# Fitting an antibody to a bacterial acylphosphatase

Our target is a bacterial acylphosphatase: MQGAVLIEARRIRVTGRVQGVGFRYFSCEQARRQGLLGWVQNEPDGAVTGWLQGNTEAVQRMLLWLEQGPDAARVLLLEVETCELDPGLQGFDIRR

Our starting binder is an antibody Fv: VH: QVQLKQSGPGLVQPSQSLSITCTVSGFSFIFYTIHWVRQSPGKGLEWLGLINRRGNTAYSPAFISRLSISEDNSKSQVFFKMNSLQADDTAIYFCARTKILDGKSNFVYWGQGTSVTVSS VL: DIVMTQSQKFMSTTVGDRVSITCKASQNINNYLAWYQQKPGQSPKLLIYSASNRNTGVPDRFTGSGSGTDFTLTISNMQSEDLADYFCQQSYKPLSATFGGGTKLEIK

Modelled complex:
């Protein structure tokens, strides 16, 4: 029997050498491949923040990917919290 | 509901080691980071270090030579160990977790604290 | 490291007063400034984040202001439950967070 597909939303914050290394580009590519809605954005303190929304398995795969990041990145810290769904999201975007 | 509970001894002899356990509950445990902060009468609040779910650590330079943070994710526990304690290490030791507010990390979730006295 | 300085270690006040607690950063931290309240025997409680945003459940009488290097926590209409220690903290460098030395509010 197939189980129900659950939809969730997560707010994220990634710390380390994560700006200027293609992190947002590769994150956006990975999230779109997983069928996720949301965004990623650089913060003035050097972090990358974002929003991941979609089925639970896709969100979990994306979170595991974010712990490593692309080859040029060095992820030191990934913070995650549960959020209410945002019904206004239409795709996955890079925000500045 | 996020909760952080601490355990460990309150009285330590000089030059001995301090060990504190932080047990975390109230959230799905795939990704978390635990910070350690101490509070002393002379220096106030000092950030000591962190550990993430994968066991990666970062330590304050002032403590890196004698601080070790480790984890057992199967028990939802983080272990804090500091060696070579001296009298000025007398403090309340906290584990803490941040919350993302306005894109920033803020210490919202705190353990109850472990009061540690280093007697001469 | 970014040094956070609270020049007033103790402040005497009475219920109903307006109290201002200052915090200075050794370099520009934009609005990456938090304020914490701590009562005896308790863990710190987040009051203000991003210099001026009140955390959930924090009364309107607590106001944060400032940016860059100079920050102020103002308590209007001081209440007896507001007698506590108050600490600022920079989050501009999150892996090297630093705190001010604290300001203790006391009854005259």
């Amino acid at each position: 029997m197939q189980g129900a597909v659950l939809i969730e939303a997560r707010r994220i914050r990634v710390t380390g050498r994560v700006q200027g290394v293609g992190f947002r580009y590769f994150s956006c590519e990975q999230a779109r491949r997983q069928g996720l809605l949301g965004w990623v954005q650089n913060e003035p303190d050097g972090a990358v923040t974002g929003w991941l929304q979609g089925n639970t398995e896709a969100v979990q795969r994306m979170l595991l990917w974010l712990e490593q990041g692309p080859d040029a990145a060095r992820v030191l810290l990934l913070e995650v919290e549960t959020c209410e769904l945002d019904p206004g999201l239409q795709g996955f975007d890079i925000r500045r | 509901q996020v909760q952080l509970k601490q355990s460990g001894p309150g009285l330590v002899q000089p030059s001995q080691s301090l060990s504190i356990t932080c047990t975390v509950s109230g959230f799905s445990f795939i990704f978390y980071t635990i910070h350690w902060v101490r509070q002393s009468p002379g220096k106030g609040l000092e950030w000591l270090g962190l550990i993430n779910r994968r066991g990666n650590t970062a330590y304050s330079p002032a403590f890196i030579s004698r601080l070790s943070i480790s984890e057992d994710n199967s028990k939802s526990q983080v272990f804090f160990k500091m060696n070579s304690l001296q009298a000025d290490d007398t403090a309340i030791y906290f584990c803490a977790r941040t919350k993302i507010l306005d894109g920033k990390s803020n210490f919202v979730y705190w353990g109850q604290g472990t009061s540690v006295t280093v007697s001469s | 490291d970014i040094v956070m300085t609270q020049s007033q270690k103790f402040m005497s006040t009475t219920v109903g007063d307006r109290v201002s607690i200052t915090c200075k950063a050794s370099q520009n931290i934009n609005n990456y400034l938090a304020w914490y309240q701590q009562k005896p025997g308790q863990s710190p409680k987040l009051l203000i984040y991003s210099a001026s945003n009140r955390n959930t459940g924090v009364p309107d009488r607590f106001t944060g202001s400032g940016s860059g290097t100079d920050f102020t926590l103002t308590i209007s209409n001081m209440q007896s439950e507001d007698l506590a220690d108050y600490f600022c903290q920079q989050s501009y460098k999150p892996l090297s967070a630093t705190f001010g030395g604290g300001t203790k509010l006391e009854i005259k």

The site spans the target's strands around Arg13 and Leu76 to Glu81, a helix carrying Leu63 and Glu67, and a loop at Pro44 and Asp45. The antibody's heavy chain (HC) lies across the helix and strands, while its light chain (LC) reaches the loop and target Thr15. Residues are numbered sequentially along each chain, not by an antibody scheme.

Every structure and outcome here reflects a prediction model's reading of the interface, with nothing measured at the bench. We build each mutant on the best design so far, the template, and compare it with that design.

## 1. LC Y32F

We begin in CDR-L1 with LC Y32F, which ranks lower than the template. LC Tyr32 rests against target Pro44 and Asp45. Phenylalanine keeps the ring and drops only the hydroxyl, yet the model can no longer place it reliably. That suggests the polar tip matters beside this acidic loop.

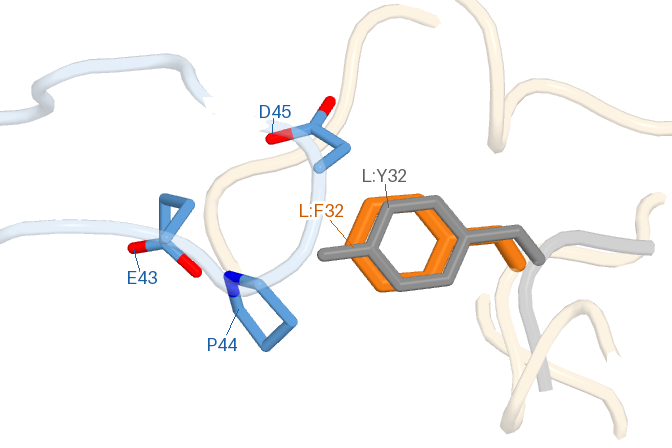
LC Y32F beside target Glu43, Pro44 and Asp45, with the old side chain gray, the new one orange and target residues blue. The close-ups each come from a single predicted structure, whose polar contacts are dashed; the text counts only contacts that most of the models share.

## 2. HC K104E / LC Y32I

The pair HC K104E / LC Y32I comes out far behind in the prediction. HC Lys104, in CDR-H3, only grazes target Arg13, while LC Tyr32 lies against the target loop. Neither new residue has a dependable position. Losing the tyrosine is a plausible cause, but we cannot separate it from the charge reversal.

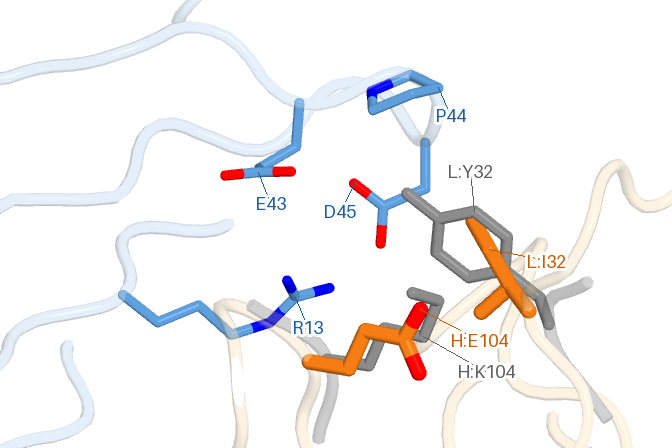
HC K104E / LC Y32I with target Arg13, Glu43, Pro44 and Asp45.

## 3. HC S105Y / LC P94E

Changing both CDR3 loops with HC S105Y / LC P94E is expected to hurt. HC Ser105 hydrogen-bonds to target Arg13 and Glu79, and LC Pro94 brushes target Arg13, Thr15 and Asp45. The model is unsure where either replacement sits. Tyrosine may be too bulky for the serine's polar niche, though the glutamate could also contribute.

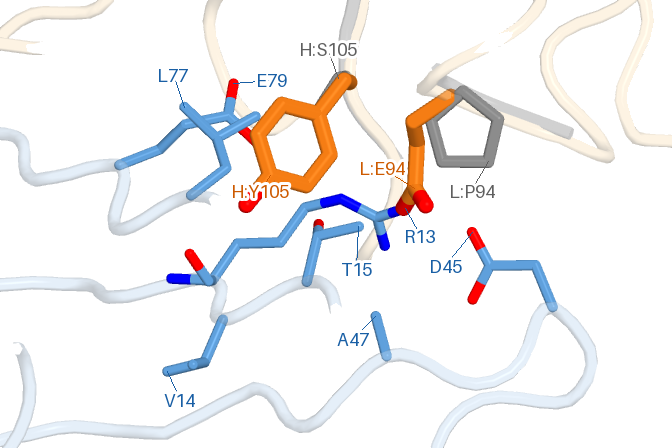
HC S105Y / LC P94E laid onto the template's pose, near target Arg13, Thr15, Asp45 and Glu79.

## 4. HC R97M

With HC R97M, at the base of CDR-H3, the antibody is less likely to bind, by the model. HC Arg97 donates a hydrogen bond to the backbone of target Val80. Methionine is also long and flexible, but its side chain has no donor and finds no lasting contact. The missing bond is the simplest explanation.

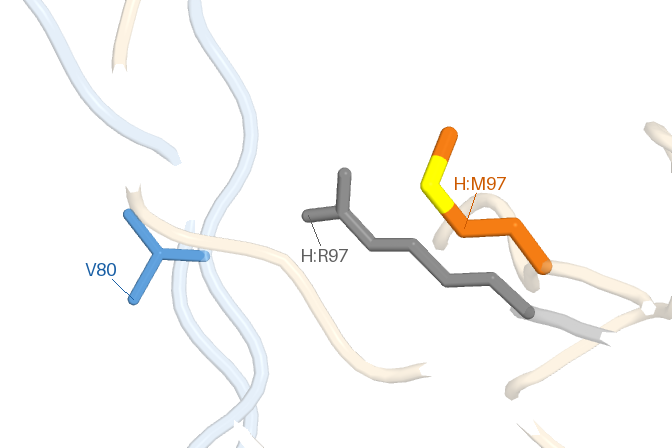
HC R97M beside target Val80.

## 5. LC Y32W

LC Y32W offers the target loop a larger ring, and it ranks lower. The tryptophan still meets target Asp45, but trades target Pro44 for Arg13. Since phenylalanine also falls behind, an aromatic ring alone seems insufficient here. The position appears to suit tyrosine's particular combination of size and hydroxyl.

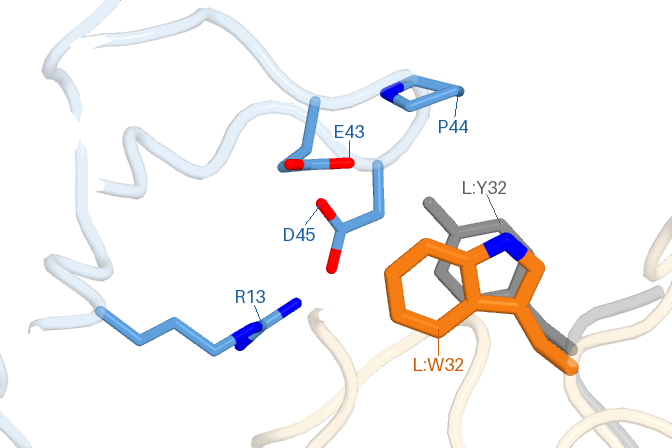
LC Y32W with target Arg13, Glu43, Pro44 and Asp45.

## 6. HC R54Q / LC L95F

The mutant HC R54Q / LC L95F ranks far lower. In the template, HC Arg54 of CDR-H2 lies against target Glu67 and forms a salt bridge with it, while LC Leu95 of CDR-L3 touches target Thr15. Neither replacement can be placed with confidence. Glutamine gives up the charge pairing and phenylalanine adds rigid bulk, so either or both could be responsible.

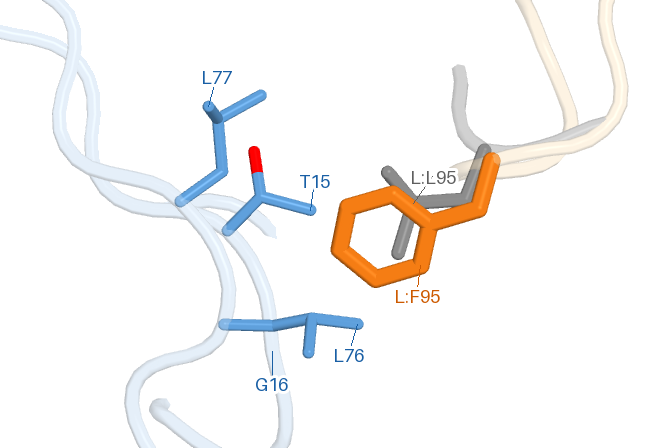
LC L95F laid onto the template's pose, near target Thr15, Leu76 and Leu77.

## 7. LC L95H

LC L95H comes out about level with the template. Where leucine simply leans on target Thr15, histidine hydrogen-bonds to it and sits against target Leu76 and Leu77. Added contacts need not improve a design, perhaps because burying a polar ring has its own cost. We keep the leucine.

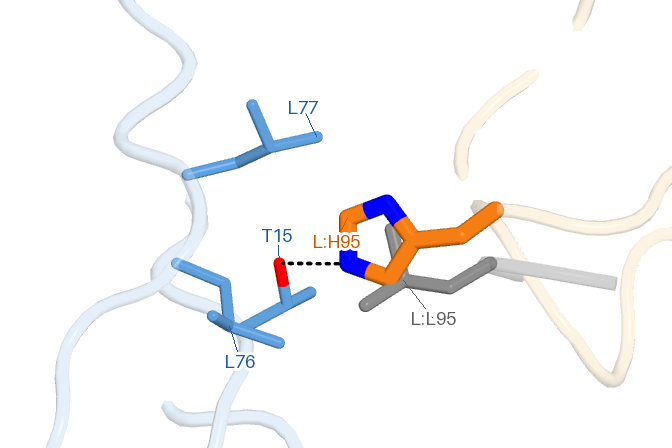
LC L95H with target Thr15, Leu76 and Leu77.

## 8. HC N56R / LC P94A

The pair HC N56R / LC P94A comes out ahead in the prediction. HC Asn56, in CDR-H2, has no stable partner on the target. The longer arginine hydrogen-bonds to the backbone of target Val75 and lies against Leu76, despite approaching the like charge of target Arg74.

At LC 94, alanine retains only the proline's faint touch on target Thr15. The arginine's reach is a tempting explanation, but neither replacement is tested alone. Both enter the template.

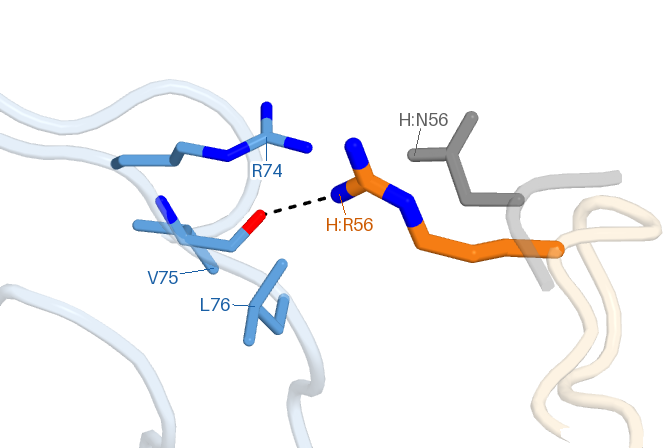
HC N56R with target Arg74, Val75 and Leu76.

## 9. HC F31Y

Adding a hydroxyl in CDR-H1 through HC F31Y is expected to help. HC Phe31 nestles between helix and strand, against target Leu63, Glu67, Leu78 and Val80. Tyrosine preserves this largely hydrophobic packing and adds a hydrogen bond to target Glu67, which probably explains the gain. We carry it forward.

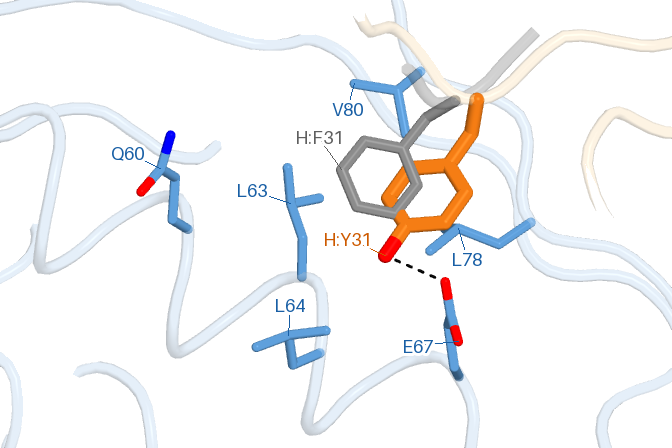
HC F31Y among target Leu63, Glu67, Leu78 and Val80.

## 10. HC D102R

HC D102R reverses a charge in CDR-H3 and comes out behind. Neither aspartate nor arginine makes a consistent contact with the target, so the contacts do not explain this result. An effect on loop shape or longer-range electrostatics is possible. The aspartate stays.

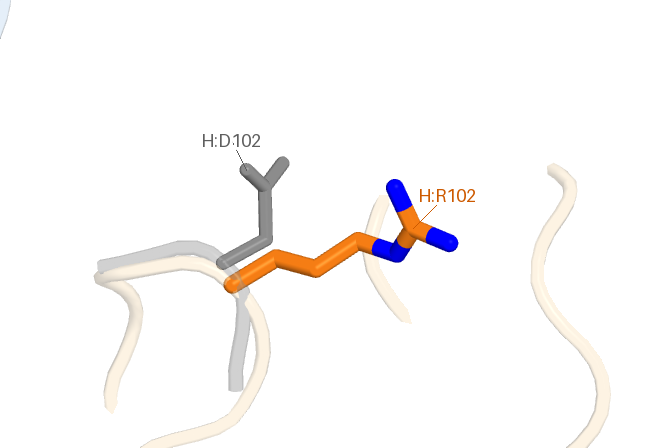
HC D102R, with no target residue close enough to draw.

## 11. HC S105D / LC Y32W

By the model, HC S105D / LC Y32W is far less likely to bind. HC Ser105 hydrogen-bonds to both target Arg13 and Glu79. Aspartate forms a salt bridge with the first but brings negative charge close to the second. LC Trp32 covers target Glu43, Pro44 and Asp45, yet lacks the bond that tyrosine makes to the Asp45 backbone in this template.

Elsewhere, HC Asn52 and Arg56 gain packing against target Leu77 and Leu76, respectively, while HC Arg54 and LC Tyr92 lose theirs against target Glu67 and Asp45. Charge repulsion may be compounding the cost of tryptophan that we saw earlier.

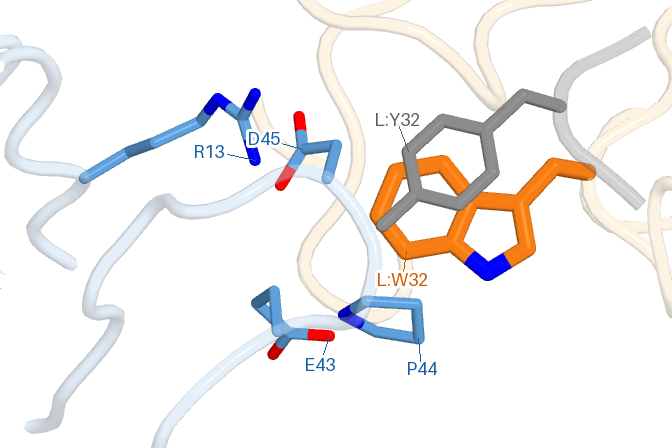
LC Y32W near target Arg13, Glu43, Pro44 and Asp45.

## 12. HC Y31E / LC Y92T

Replacing two tyrosines, HC Y31E / LC Y92T, gives a mutant that ranks lower. HC Glu31 hydrogen-bonds to target Thr82, but gives up the ring's packing and its bond to target Glu67. In CDR-L3, LC Thr92 scarcely reaches target Asp45, where the tyrosine rested. Lost aromatic packing at either position could account for the drop.

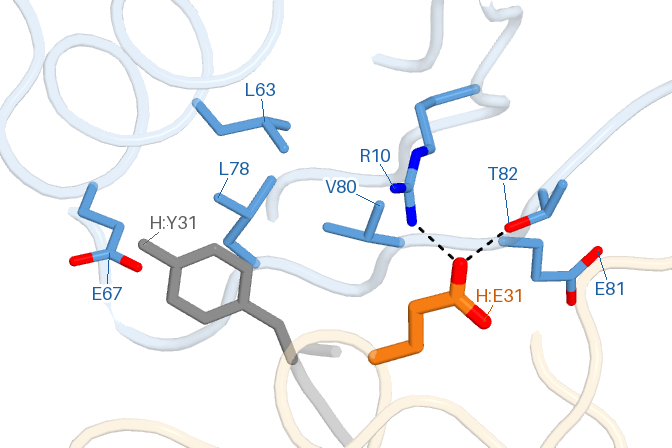
HC Y31E with target Leu63, Glu67, Leu78, Val80 and Thr82.

## 13. LC K93G

LC K93G leaves the ranking essentially unchanged. This CDR-L3 position has no persistent contact with the target as either lysine or glycine, so the side chain seems to contribute little to the modelled interface. The template keeps its lysine.

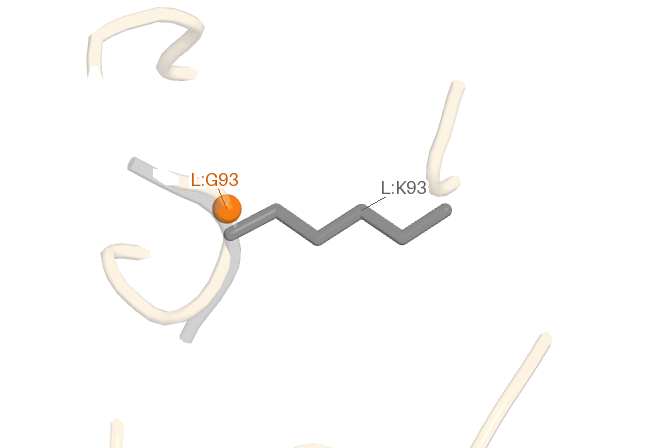
LC K93G, with no target residue near enough to show.

## 14. LC A94T

Next door, LC A94T is expected neither to help nor to hurt. Alanine only skims target Thr15, whereas threonine settles against it and hydrogen-bonds to target Arg13. The contacts look richer and do not tell us why no benefit follows. We stay with alanine.

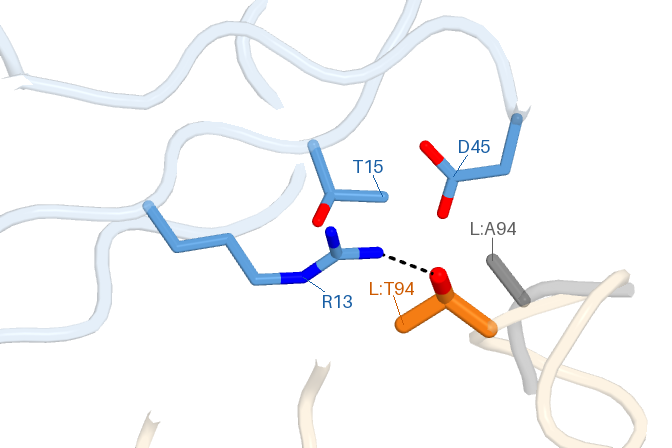
LC A94T with target Arg13, Thr15 and Asp45.

## 15. HC I34V/R53H

The mutant HC I34V/R53H ranks higher, and both replacements join the template. HC position 34, in CDR-H1, has no regular target contact before or after. In CDR-H2, HC His53 just brushes target Glu67, where arginine had no firm partner.

Meanwhile, HC Arg54 loses its packing against target Glu67, though their salt bridge remains, and HC Lys99 loses its packing against target Glu81. These contacts do not explain the gain, which might reflect how the loops are supported.

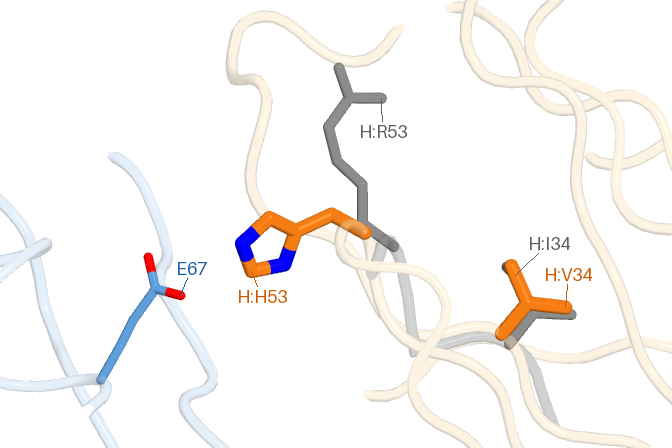
HC I34V/R53H with target Glu67.

## What this target wants from a binder

Our best design overall is: VH: QVQLKQSGPGLVQPSQSLSITCTVSGFSFIYYTVHWVRQSPGKGLEWLGLINHRGRTAYSPAFISRLSISEDNSKSQVFFKMNSLQADDTAIYFCARTKILDGKSNFVYWGQGTSVTVSS VL: DIVMTQSQKFMSTTVGDRVSITCKASQNINNYLAWYQQKPGQSPKLLIYSASNRNTGVPDRFTGSGSGTDFTLTISNMQSEDLADYFCQQSYKALSATFGGGTKLEIK

It carries HC F31Y/I34V/R53H/N56R and LC P94A. It ranks far higher than the starting antibody, and the model is confident in its interface.

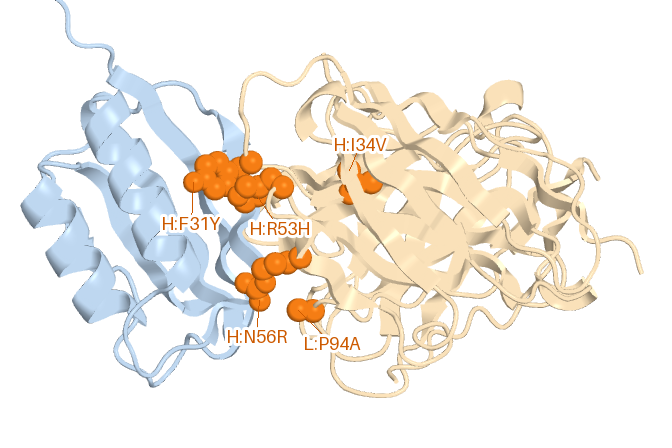
The whole final complex, with the target pale blue, the binder pale orange and side chains that differ from the start as orange spheres.

The predictions favor tyrosine at HC 31, with its ring on target Leu63, Leu78 and Val80 and its hydroxyl at Glu67. That target glutamate also pairs with the positive charge of HC Arg54. HC Phe29, HC Thr33 and LC Leu95 cover target Val80, Leu77 and Leu76, respectively, and histidine is tolerated at LC 95.

Along the strands, HC Ile100 supplies hydrophobic packing, and its backbone and that of HC Gly103 hydrogen-bond to target Glu81 and Arg13. Small, neutral hydroxyl groups appear to suit the mixed charges here: HC Thr98 bonds to target Glu79, and HC Ser105 to both Arg13 and Glu79. At the target's Pro44 and Asp45 loop, the model prefers tyrosine at LC 32, accompanied by LC Tyr92.

The predictions argue against other rings at LC 32, methionine at HC 97 and arginine at HC 102. More tentatively, because these replacements come in pairs, they disfavor an acid at HC 31, bulk or negative charge at HC 105, and loss of the positive charge at HC 54. Above all, they favor side chains that preserve the packing while meeting the polar groups at its edge.